Interviewer: The target is a SnoaL-like domain-containing protein from Pseudomonadota, with this sequence: MGTPQKGRVAARDHVIKVFVGAVPNLKWEMISKPLVNKDGIAFQWHFSGTNTGAWSAETPATGKPLSFEGVSFVRIHKGKITYQGDYYDALGFNKQLGW
The binder is an antibody Fv, a heavy and a light variable domain, and it starts as: VH: QVQLQESGPGLVKPSETLSLTCTVSGGSVSSSDYYWGWIRQPPGKGLEWIGSILGRGLTFYNPSLKSRVTISVDTSKNQFSLKMNSMTAADTAVYYCARGKRPGSFHPGLLASYYFDYWGQGTLVTVSS VL: QSALTQPPSVSGAPGQRVAISCTGSSAINLELAAVHWYQQLPRTAPKLLIYGNDERPSGVPDRFSGSQSGTSASLVITGLQPEDEADYFCQSYDLINNEIVFGTGTKVTVL

Predicted complex (target, then binder):
Amino acid sequence: MGTPQKGRVAARDHVIKVFVGAVPNLKWEMISKPLVNKDGIAFQWHFSGTNTGAWSAETPATGKPLSFEGVSFVRIHKGKITYQGDYYDALGFNKQLGW
Amino acid sequence: QVQLQESGPGLVKPSETLSLTCTVSGGSVSSSDYYWGWIRQPPGKGLEWIGSILGRGLTFYNPSLKSRVTISVDTSKNQFSLKMNSMTAADTAVYYCARGKRPGSFHPGLLASYYFDYWGQGTLVTVSS
Amino acid sequence: QSALTQPPSVSGAPGQRVAISCTGSSAINLELAAVHWYQQLPRTAPKLLIYGNDERPSGVPDRFSGSQSGTSASLVITGLQPEDEADYFCQSYDLINNEIVFGTGTKVTVL
């Protein structure tokens, strides 16, 4: 069982841009009714797609499919995300890419 | 400078499918920085968001229209498109394409509070027999 | 259907101040989601006027200002000019339904 990936949200916009670049056909779908309160939103999601783009200059595309679930906790203020915690199976993610 | 131009038929028969295309110049339709949206306005009425797309496959749709709307991207032509099935007279409107820009960080599964900084000129679509 | 309510019309003489309200229902929390404003001149596409509650894009005169407090947002036009006669729409975001929502629109008439 993998450990939640809390700290990756602090890298915010550029981490998400890396995923959109690495998995150009990505689908990121809410699979639970979101919980919304005055401070933000929490929701379960499913990520899927094919790793056809490079992750970095040093980490090329694998060509392999990805399919995994996770949970996000997002605090929002004036339309801006002030906190984002994404929690997913990092070991399963790596295994799917052959890492 | 980003420019957007809608193209497609101005007249659609009831029950038929509307197909519109937005050509983007001065920017890339596949950019992870922007959502690309469709908004419509019935004559003399307000604006209604139809849906938006990020990259090639991450779509968000107005829940009231979702069952009959598809938005897609053609990266080779730098275009994004709207397909709307089962058109009725109530769908007569000016259809706009627009670029959505976020005010800060975003989550790709969550349509953050995007605003539309560039709009096409709009194209009137009339649904009439 | 829109859940952001605006007055249907406001009017003022040249040089006066007008204010346009934008009120969210309980389903739309304007404190979480920012409010944006668009000006639509007759027979033209909307143009971004204010974003992020109170930010002006380059080229928008400082006589246009926005604010947000509680369940309401406001667009204020000072020094009203004849060319300000237009429709004005607020826009925000419904977190529950993950959808973009436009306000009902306000026609500004310059007397």
């Amino acid at each position: 069982m993998g450990t939640p990936q809390k700290g990756r949200v602090a890298a915010r916009d550029h981490v998400i841009k890396v995923f959109v670049g690495a998995v150009p056909n990505l689908k990121w779908e809410m699979i639970s009714k979101p919980l919304v309160n005055k401070d933000g939103i929490a929701f379960q999601w499913h990520f899927s797609g094919t790793n056809t783009g490079a992750w970095s200059a040093e980490t090329p595309a694998t060509g392999k499919p990805l399919s995994f679930e996770g949970v996000s906790f997002v605090r929002i203020h004036k339309g801006k995300i002030t906190y984002q915690g994404d929690y997913y199976d990092a070991l399963g993610f790596n295994k799917q890419l052959g890492w | 400078q980003v420019q957007l131009q809608e193209s497609g038929p101005g007249l659609v028969k009831p029950s038929e499918t509307l197909s519109l295309t937005c050509t983007v110049s001065g920017g890339s339709v596949s950019s992870s920085d922007y959502y690309w949206g469709w908004i419509r306005q019935p004559p003399g009425k307000g604006l209604e968001w139809i849906g938006s797309i990020l990259g090639r496959g991450l779509t968000f749709y107005n829940p009231s229209l979702k069952s009959r709307v598809t938005i897609s991207v053609d990266t080779s032509k730098n275009q994004f498109s709207l397909k709307m099935n089962s058109m009725t007279a109530a769908d007569t409107a000016v259809y706009y394409c627009a670029r959505g820009k976020r005010p800060g960080s975003f989550h790709p599964g969550l349509l953050a509070s995007y605003y539309f900084d560039y709009w096409g000129q709009g194209t009137l679509v009339t649904v009439s027999s | 259907q829109s859940a952001l309510t605006q007055p249907p019309s406001v009017s003022g003489a040249p040089g006066q101040r007008v204010a346009i309200s934008c009120t969210g229902s309980s389903a739309i929390n304007l404190e979480l989601a920012a409010v944006h404003w668009y000006q639509q001149l007759p027979r033209t596409a909307p143009k971004l006027l204010i974003y992020g509650n109170d930010e002006r894009p380059s080229g928008v005169p400082d006589r246009f200002s926005g604010s947000q407090s509680g369940t309401s947002a406001s667009l204020v036009i000072t020094g009203l000019q004849p060319e300000d006669e237009a429709d004005y729409f607020c826009q925000s975001y419904d977190l529950i339904n993950n959808e973009i929502v436009f306000g009902t629109g306000t026609k500004v008439t310059v007397l």
Every structure and every change in binding discussed here is computed by a model that judges predicted interfaces; nothing is measured. Residues are numbered sequentially along each chain.

Interviewer: The first candidate carries heavy Ser105→Lys + heavy Pro108→Tyr. Could that pair give the binder a tighter hold on the target?

Designer: Both residues sit in CDR-H3. In the starting design, Ser105 only grazes the target's Arg12, Asp13 and Ile81, while Pro108 rests against its Ile16 and Trp28. The prediction is no, a much looser hold, so the starting design remains the current lead. The model can't place either new side chain with confidence, so there are no new contacts to read. Perhaps tyrosine is too bulky for the spot proline fills, but the pair is never split.

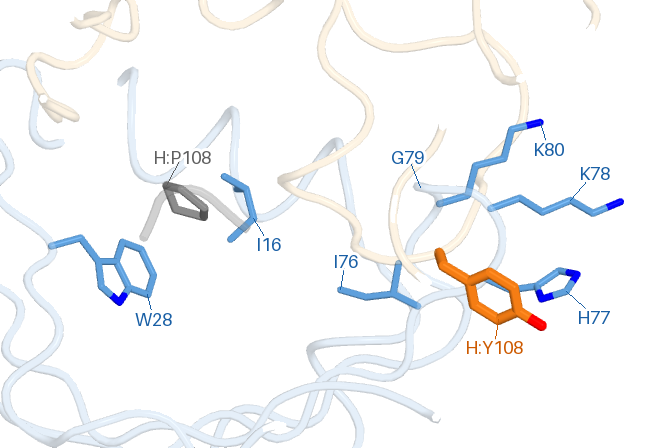
Heavy Pro108→Tyr laid onto the earlier design's pose, old side chain gray, new one orange and target residues blue, among them Ile16 and Trp28. Each close-up shows one of several predicted models, with close polar atoms joined by dashes; a bond that most other predictions lack is treated as absent in the text.

Interviewer: My supervisor wants this one checked: is the version with heavy Arg102→Gln + light Leu32→Val a better binder than the current lead?

Designer: Heavy Arg102, in CDR-H3, forms a salt bridge with the target's Asp13 but also sits near Lys17, a like charge. Light Leu32, in CDR-L1, nestles against Lys38, Asp39, Gly40 and Ile76, and its backbone hydrogen-bonds with the backbone of Gly79. The two versions are predicted to be on par, and the lead stays. Gln102 makes no lasting contact. Val32 keeps Lys38, Ile76 and the backbone bond, and heavy Leu110 now reaches Val74. Losing the salt bridge may cost little because the repulsion from Lys17 goes with it.

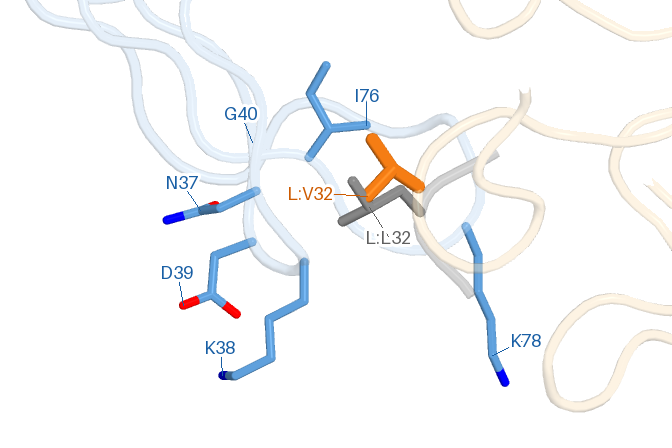
Light Leu32→Val beside target residues Lys38, Asp39, Gly40 and Ile76.

Interviewer: Next is heavy Leu58→Trp + heavy Pro108→Arg. Harmful or helpful?

Designer: Leu58, in CDR-H2, sits on the target's Leu26, and Pro108 again covers Ile16 and Trp28. Harmful, by the prediction, and strongly so; the lead is unchanged. Neither new residue gets a trustworthy position. A likely reason is size: both replacements are much larger than what they replace. Which one does the damage can't be told.

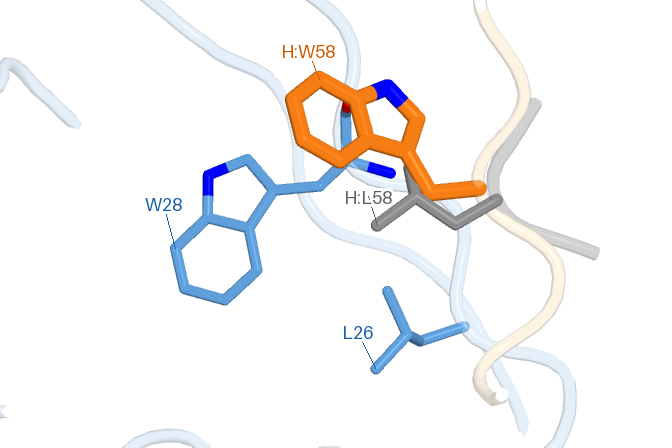
Heavy Leu58→Trp laid onto the earlier design's pose, with target residues Leu26 and Trp28.

Interviewer: What happens to binding with heavy Gly57→Asp + heavy Leu58→Glu?

Designer: These are neighbors in CDR-H2. Gly57 lightly meets the target's Pro24 and Leu26, and Leu58 sits on Leu26. Binding is predicted to go down, by a lot, and the lead stays. The model is unsure where both acids go. Glutamate puts a charge where leucine met a greasy partner, which probably hurts, though the aspartate may share the blame.

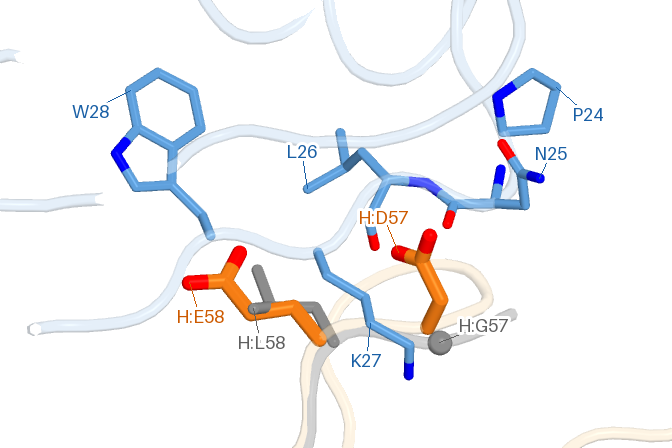
Heavy Gly57→Asp and heavy Leu58→Glu laid onto the earlier design's pose, with target residues Pro24, Asn25 and Leu26.

Interviewer: Now heavy Gly57→Ser + heavy Phe106→Arg. Does this make the binder stickier to the target?

Designer: Gly57 still has only its light touch on Pro24 and Leu26. Phe106, in CDR-H3, lies against the target's Ile16. Yes, stickier, the model predicts, so both substitutions carry forward into a new lead. The Ser57 side chain hydrogen-bonds to the backbone of Pro24 and Leu26 and also sits against Asn25. Arg106 makes only glancing contact with Ile16, Ile81 and Gln84. There are losses as well: heavy His107 gives up its hydrogen bond to Asp86, Pro108 leaves Trp28, and Leu110 leaves Ile41. The serine's new bonds are the clearest gain, but the pair arrives together, so the credit stays shared.

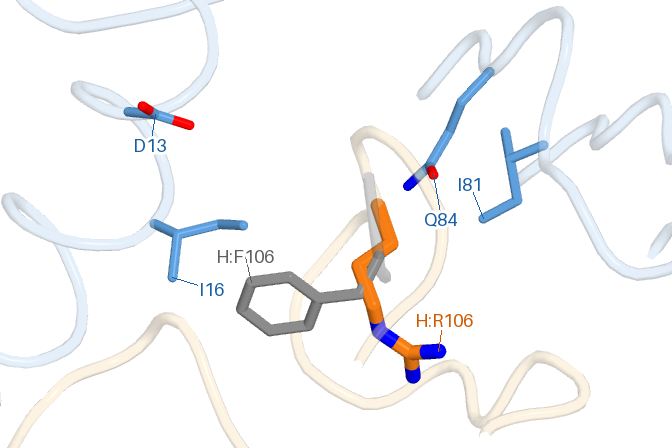
Heavy Phe106→Arg with target residues Asp13, Ile16, Ile81 and Gln84.

Interviewer: Could heavy Ser32→Tyr + light Leu32→Ser tighten the hold?

Designer: Heavy Ser32, in CDR-H1, sits against the target's Val20. Light Leu32 covers Asp39, Gly40 and Ile76 and keeps its backbone bond to Gly79. The predicted answer is no, a far looser hold, and the lead stands. Neither new residue is placed reliably. Serine is too small and polar to replace leucine's greasy contact with Ile76, which may be part of it; the tyrosine's share is unknown.

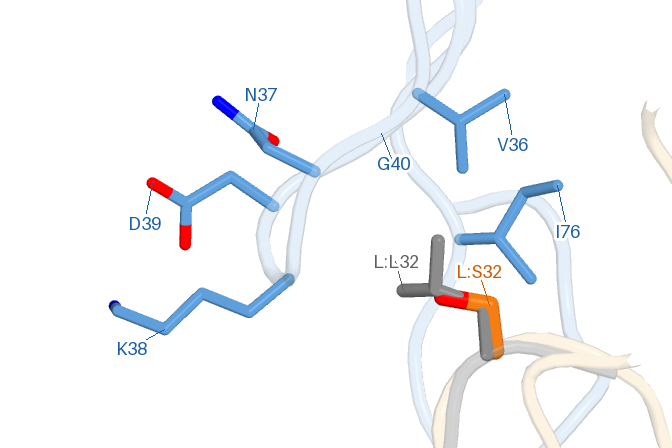
Light Leu32→Ser with target residues Asp39, Gly40 and Ile76.

Interviewer: Another one to check for my supervisor: does heavy Phe60→Trp + light Leu32→Val beat the current lead?

Designer: Phe60, in CDR-H2, just reaches the target's Trp28, and light Leu32 has the contacts I just described. No, it's predicted to be a much poorer binder, and the lead holds. Trp60 finds no dependable partner, and Val32 keeps only Ile76. The same valine came through without a clear penalty alongside Arg102→Gln, so the larger tryptophan is a reasonable suspect, though not a proven one.

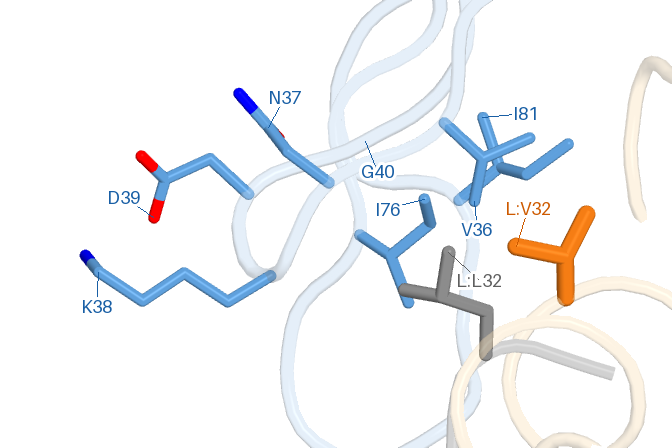
Light Leu32→Val in this candidate, with target residues Asp39, Gly40 and Ile76.

Interviewer: Heavy Ser57→Arg + heavy Pro108→Ile: harmful or helpful?

Designer: Ser57 holds the backbone of Pro24 and Leu26 and touches Asn25. Pro108 has no lasting contact in this lead. Neither, by the prediction: binding is about the same, and the lead stays. Arg57 keeps Asn25 but loses the hydrogen bonds and comes near Lys27, a like charge. Ile108 covers Ile16, Leu26 and Trp28. Elsewhere, heavy Leu54 reaches Val20, and His107 gains Ser72 and a hydrogen bond to Asp86. Perhaps the arginine's cost cancels the isoleucine's greasy contacts.

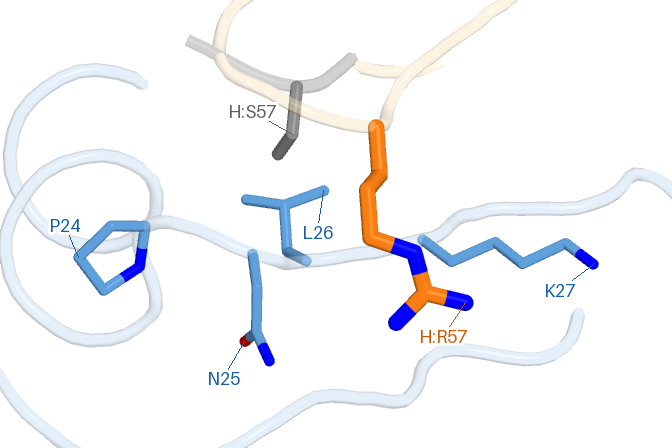
Heavy Ser57→Arg with target residues Pro24, Asn25, Leu26 and Lys27.

Interviewer: What happens to binding with heavy Pro108→Lys + light Asn53→Phe?

Designer: Pro108 is still without a firm partner, and light Asn53, in CDR-L2, lightly touches the target's Lys78. Binding likely goes down, and sharply, so the lead is kept. Both new side chains are left without a reliable position. Lysine would bring a charge toward the greasy Ile16 and Trp28, a plausible problem, but phenylalanine could matter too.

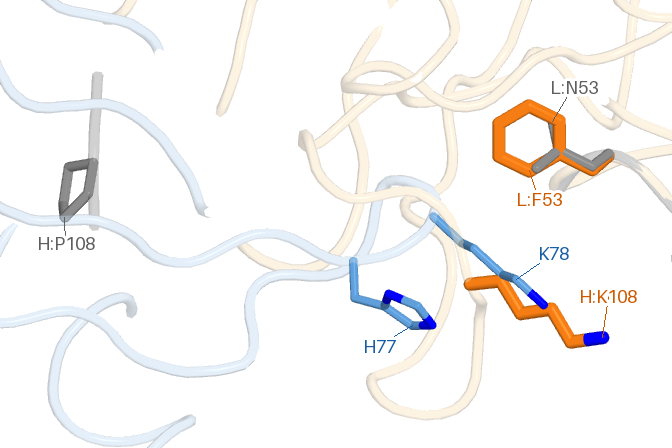
Heavy Pro108→Lys and light Asn53→Phe laid onto the earlier design's pose, with target residues His77 and Lys78.

Interviewer: And heavy Pro108→Ile + heavy Ser113→Gly: does that make the binder stickier?

Designer: Pro108 starts from no steady partner, and Ser113, also in CDR-H3, just meets the target's Gly79. Yes, stickier, according to the model, and both substitutions join the lead. Ile108 settles on Ile16 and Trp28, while Gly113 touches Gly79 as slightly as serine did. His107 adds Ser72 and a hydrogen bond to Asp86. Isoleucine's greasy surface suits its two partners, which is the likeliest reason, although the glycine was not tested apart.

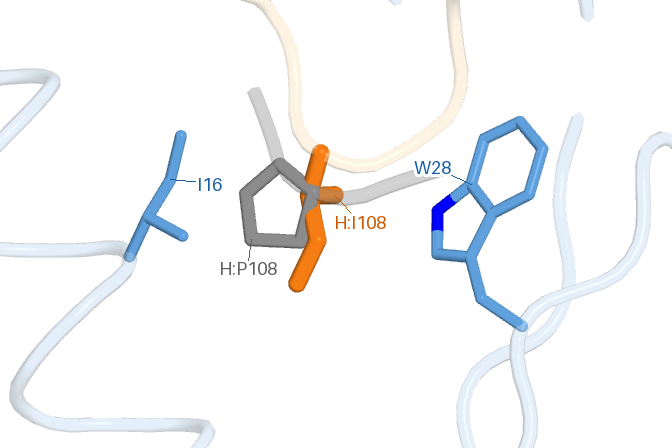
Heavy Pro108→Ile with target residues Ile16 and Trp28.

Interviewer: Could heavy Ser105→Ile + light Asn29→Tyr give a tighter hold?

Designer: The Ser105 side chain hydrogen-bonds to the backbone of the target's Ile81. Light Asn29, in CDR-L1, skims Asn37 and Lys38. No, the hold is predicted to stay similar, and the lead doesn't change. Ile105 covers Val9 and Ile81. Tyr29 lies on Val36 and Asn37, and its side chain bonds to the backbone of Val36. Heavy Ser32 and Asp33 both engage Lys17, the latter by a salt bridge, and Arg102 bonds to the backbone of Gly79, while Pro103 loses Lys80. The added contacts don't explain the flat result; the lost serine bond may offset some of them.

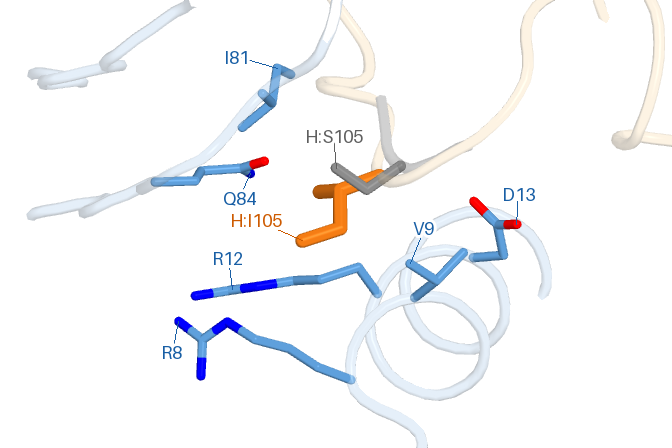
Heavy Ser105→Ile with target residues Val9, Arg12, Asp13 and Ile81.

Interviewer: One more for my supervisor: is heavy Ser57→Asp + light Glu31→Gly better than the current lead?

Designer: Ser57 has its hydrogen bonds to the backbone of Pro24 and Leu26. Light Glu31, in CDR-L1, pairs backbone to backbone with Lys78. No, the prediction is a much poorer binder, and the lead remains. Neither replacement is confidently positioned, so the contacts can't say why. Aspartate also failed to help here beside Leu58→Glu, so a negative charge may suit this spot badly, but each time it had company.

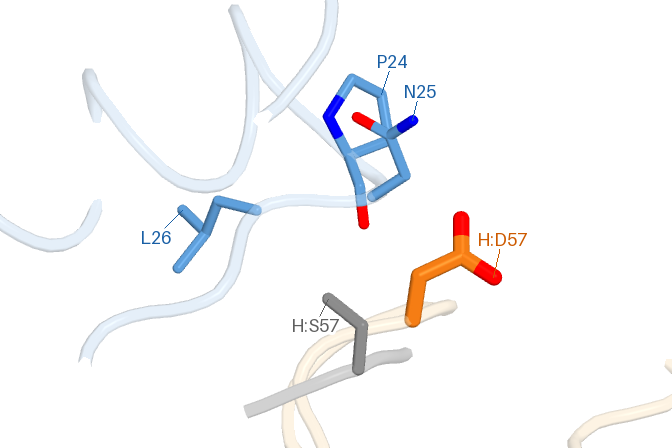
Heavy Ser57→Asp with target residues Pro24, Asn25 and Leu26.

Interviewer: Is heavy Ser32→Leu + heavy Ala112→Leu harmful or helpful?

Designer: Ser32 has slight contact with the target's Lys17 and Val20. Ala112, in CDR-H3, has the same with Ile76 and Gly79. Helpful, the model predicts, and both leucines go into the lead. Leu32 now sits firmly on Lys17 and Val20, and Leu112 on Ile76 and Gly79. Asp33 gains a salt bridge with Lys17, while Leu110 drops Val74. The larger greasy side chains probably fill space their predecessors left open; the two can't be ranked.

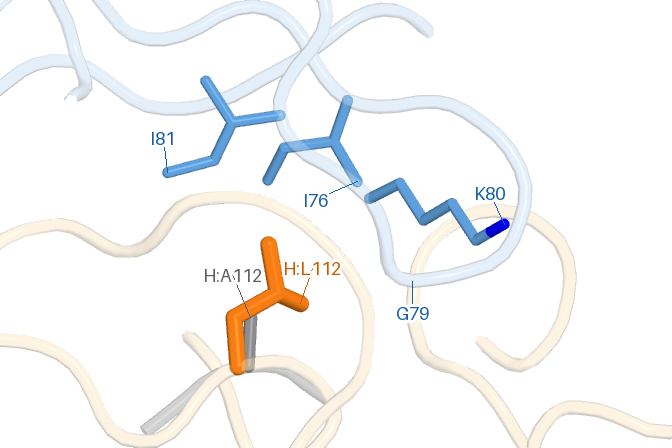
Heavy Ala112→Leu with target residues Ile76, Gly79, Lys80 and Ile81.

Interviewer: What happens to binding with heavy Ser57→Val + heavy Gly109→Phe?

Designer: Ser57 still bonds to the backbone of Pro24 and Leu26, and Gly109, in CDR-H3, grazes the target's Trp28. Binding likely goes down, by a wide margin, and the lead stays. Val57 touches Val20 and Leu26 but has no hydrogen bonds. Phe109 spreads over Trp28, Glu29, Phe43 and Trp45. Leu58 gains Trp28, and Leu110 gains Ile41 and Val74, while Arg106 leaves Ile16 and His107 leaves Trp28. Contacts alone don't explain so large a drop; the lost serine bonds may contribute.

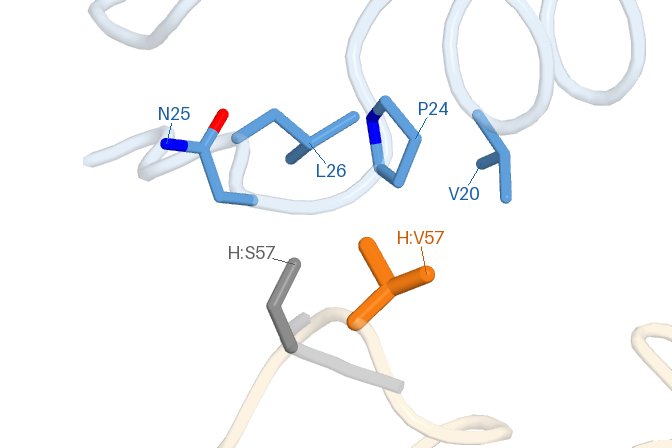
Heavy Ser57→Val with target residues Val20, Pro24, Asn25 and Leu26.

Interviewer: Does heavy Pro103→Leu + light Asn29→Arg make the binder stickier?

Designer: Neither Pro103, in CDR-H3, nor light Asn29 has a lasting contact in this lead. No, it's predicted to be about equally sticky, and the lead is kept. Leu103 covers Gly79 and Lys80. Arg29 lies along Val36 and Asn37, with its side chain bonded to the backbone of Asn37, and light Ile96 picks up Val36. Why these additions bring no gain isn't clear from the contacts.

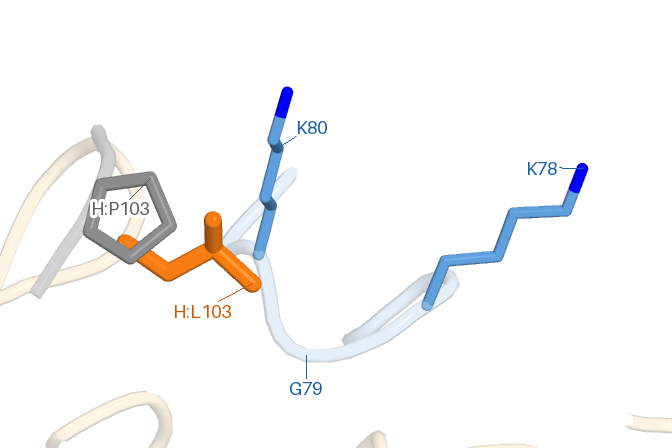
Heavy Pro103→Leu with target residues Lys78, Gly79 and Lys80.

Interviewer: So which design finishes as the best?

Designer: The one with the two added leucines. It carries heavy Ser32→Leu, Gly57→Ser, Phe106→Arg, Pro108→Ile, Ala112→Leu and Ser113→Gly, and it's predicted to bind far better than the start. Its sequence is: VH: QVQLQESGPGLVKPSETLSLTCTVSGGSVSSLDYYWGWIRQPPGKGLEWIGSILGRSLTFYNPSLKSRVTISVDTSKNQFSLKMNSMTAADTAVYYCARGKRPGSRHIGLLLGYYFDYWGQGTLVTVSS VL: QSALTQPPSVSGAPGQRVAISCTGSSAINLELAAVHWYQQLPRTAPKLLIYGNDERPSGVPDRFSGSQSGTSASLVITGLQPEDEADYFCQSYDLINNEIVFGTGTKVTVL

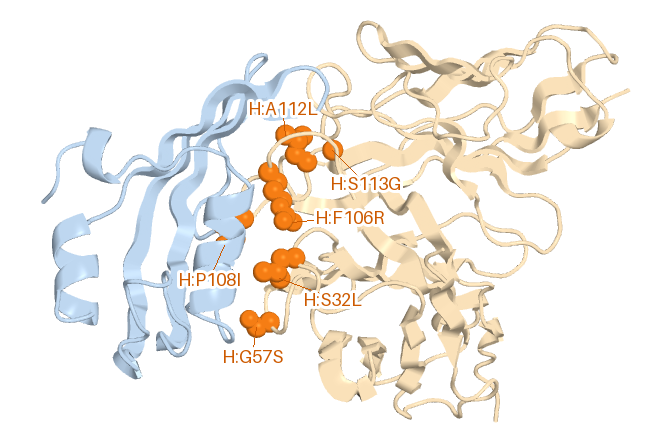
The whole final complex, target pale blue and binder pale orange, with the side chains that differ from the start as orange spheres.

Interviewer: What does this target want from a binder?

Designer: The predictions favor greasy side chains of moderate size at several heavy-chain positions: Leu32 over Lys17 and Val20, Leu58 on Leu26, Ile108 on Ile16 and Trp28, and Leu112 on Ile76 and Gly79. At 108, tyrosine, arginine and lysine all appear in candidates that fall sharply; at 58, so do tryptophan and glutamate.

Heavy 57 favors a small polar residue. Serine bonds to the target backbone there, arginine at best breaks even, and aspartate and valine appear only in losing pairs.

Charge helps where it meets its opposite. In the final model, heavy Arg102 and Arg106 pair with Asp13, and heavy Asp33 with Lys17. Arg102 may be dispensable, since glutamine there left binding about level. Heavy His107 is worth keeping for its hydrogen bonds to Ser72 and Asp86.

On the light chain, position 32 favors a greasy residue: leucine is the safe choice, valine gives mixed results, and serine came with a steep loss. Extra contacts from light 29 or heavy 103 and 105 brought no predicted gain. Avoid bulk at heavy 60 and 109 too, with the caution that every substitution here was tried in a pair, so the blame at any one position stays provisional.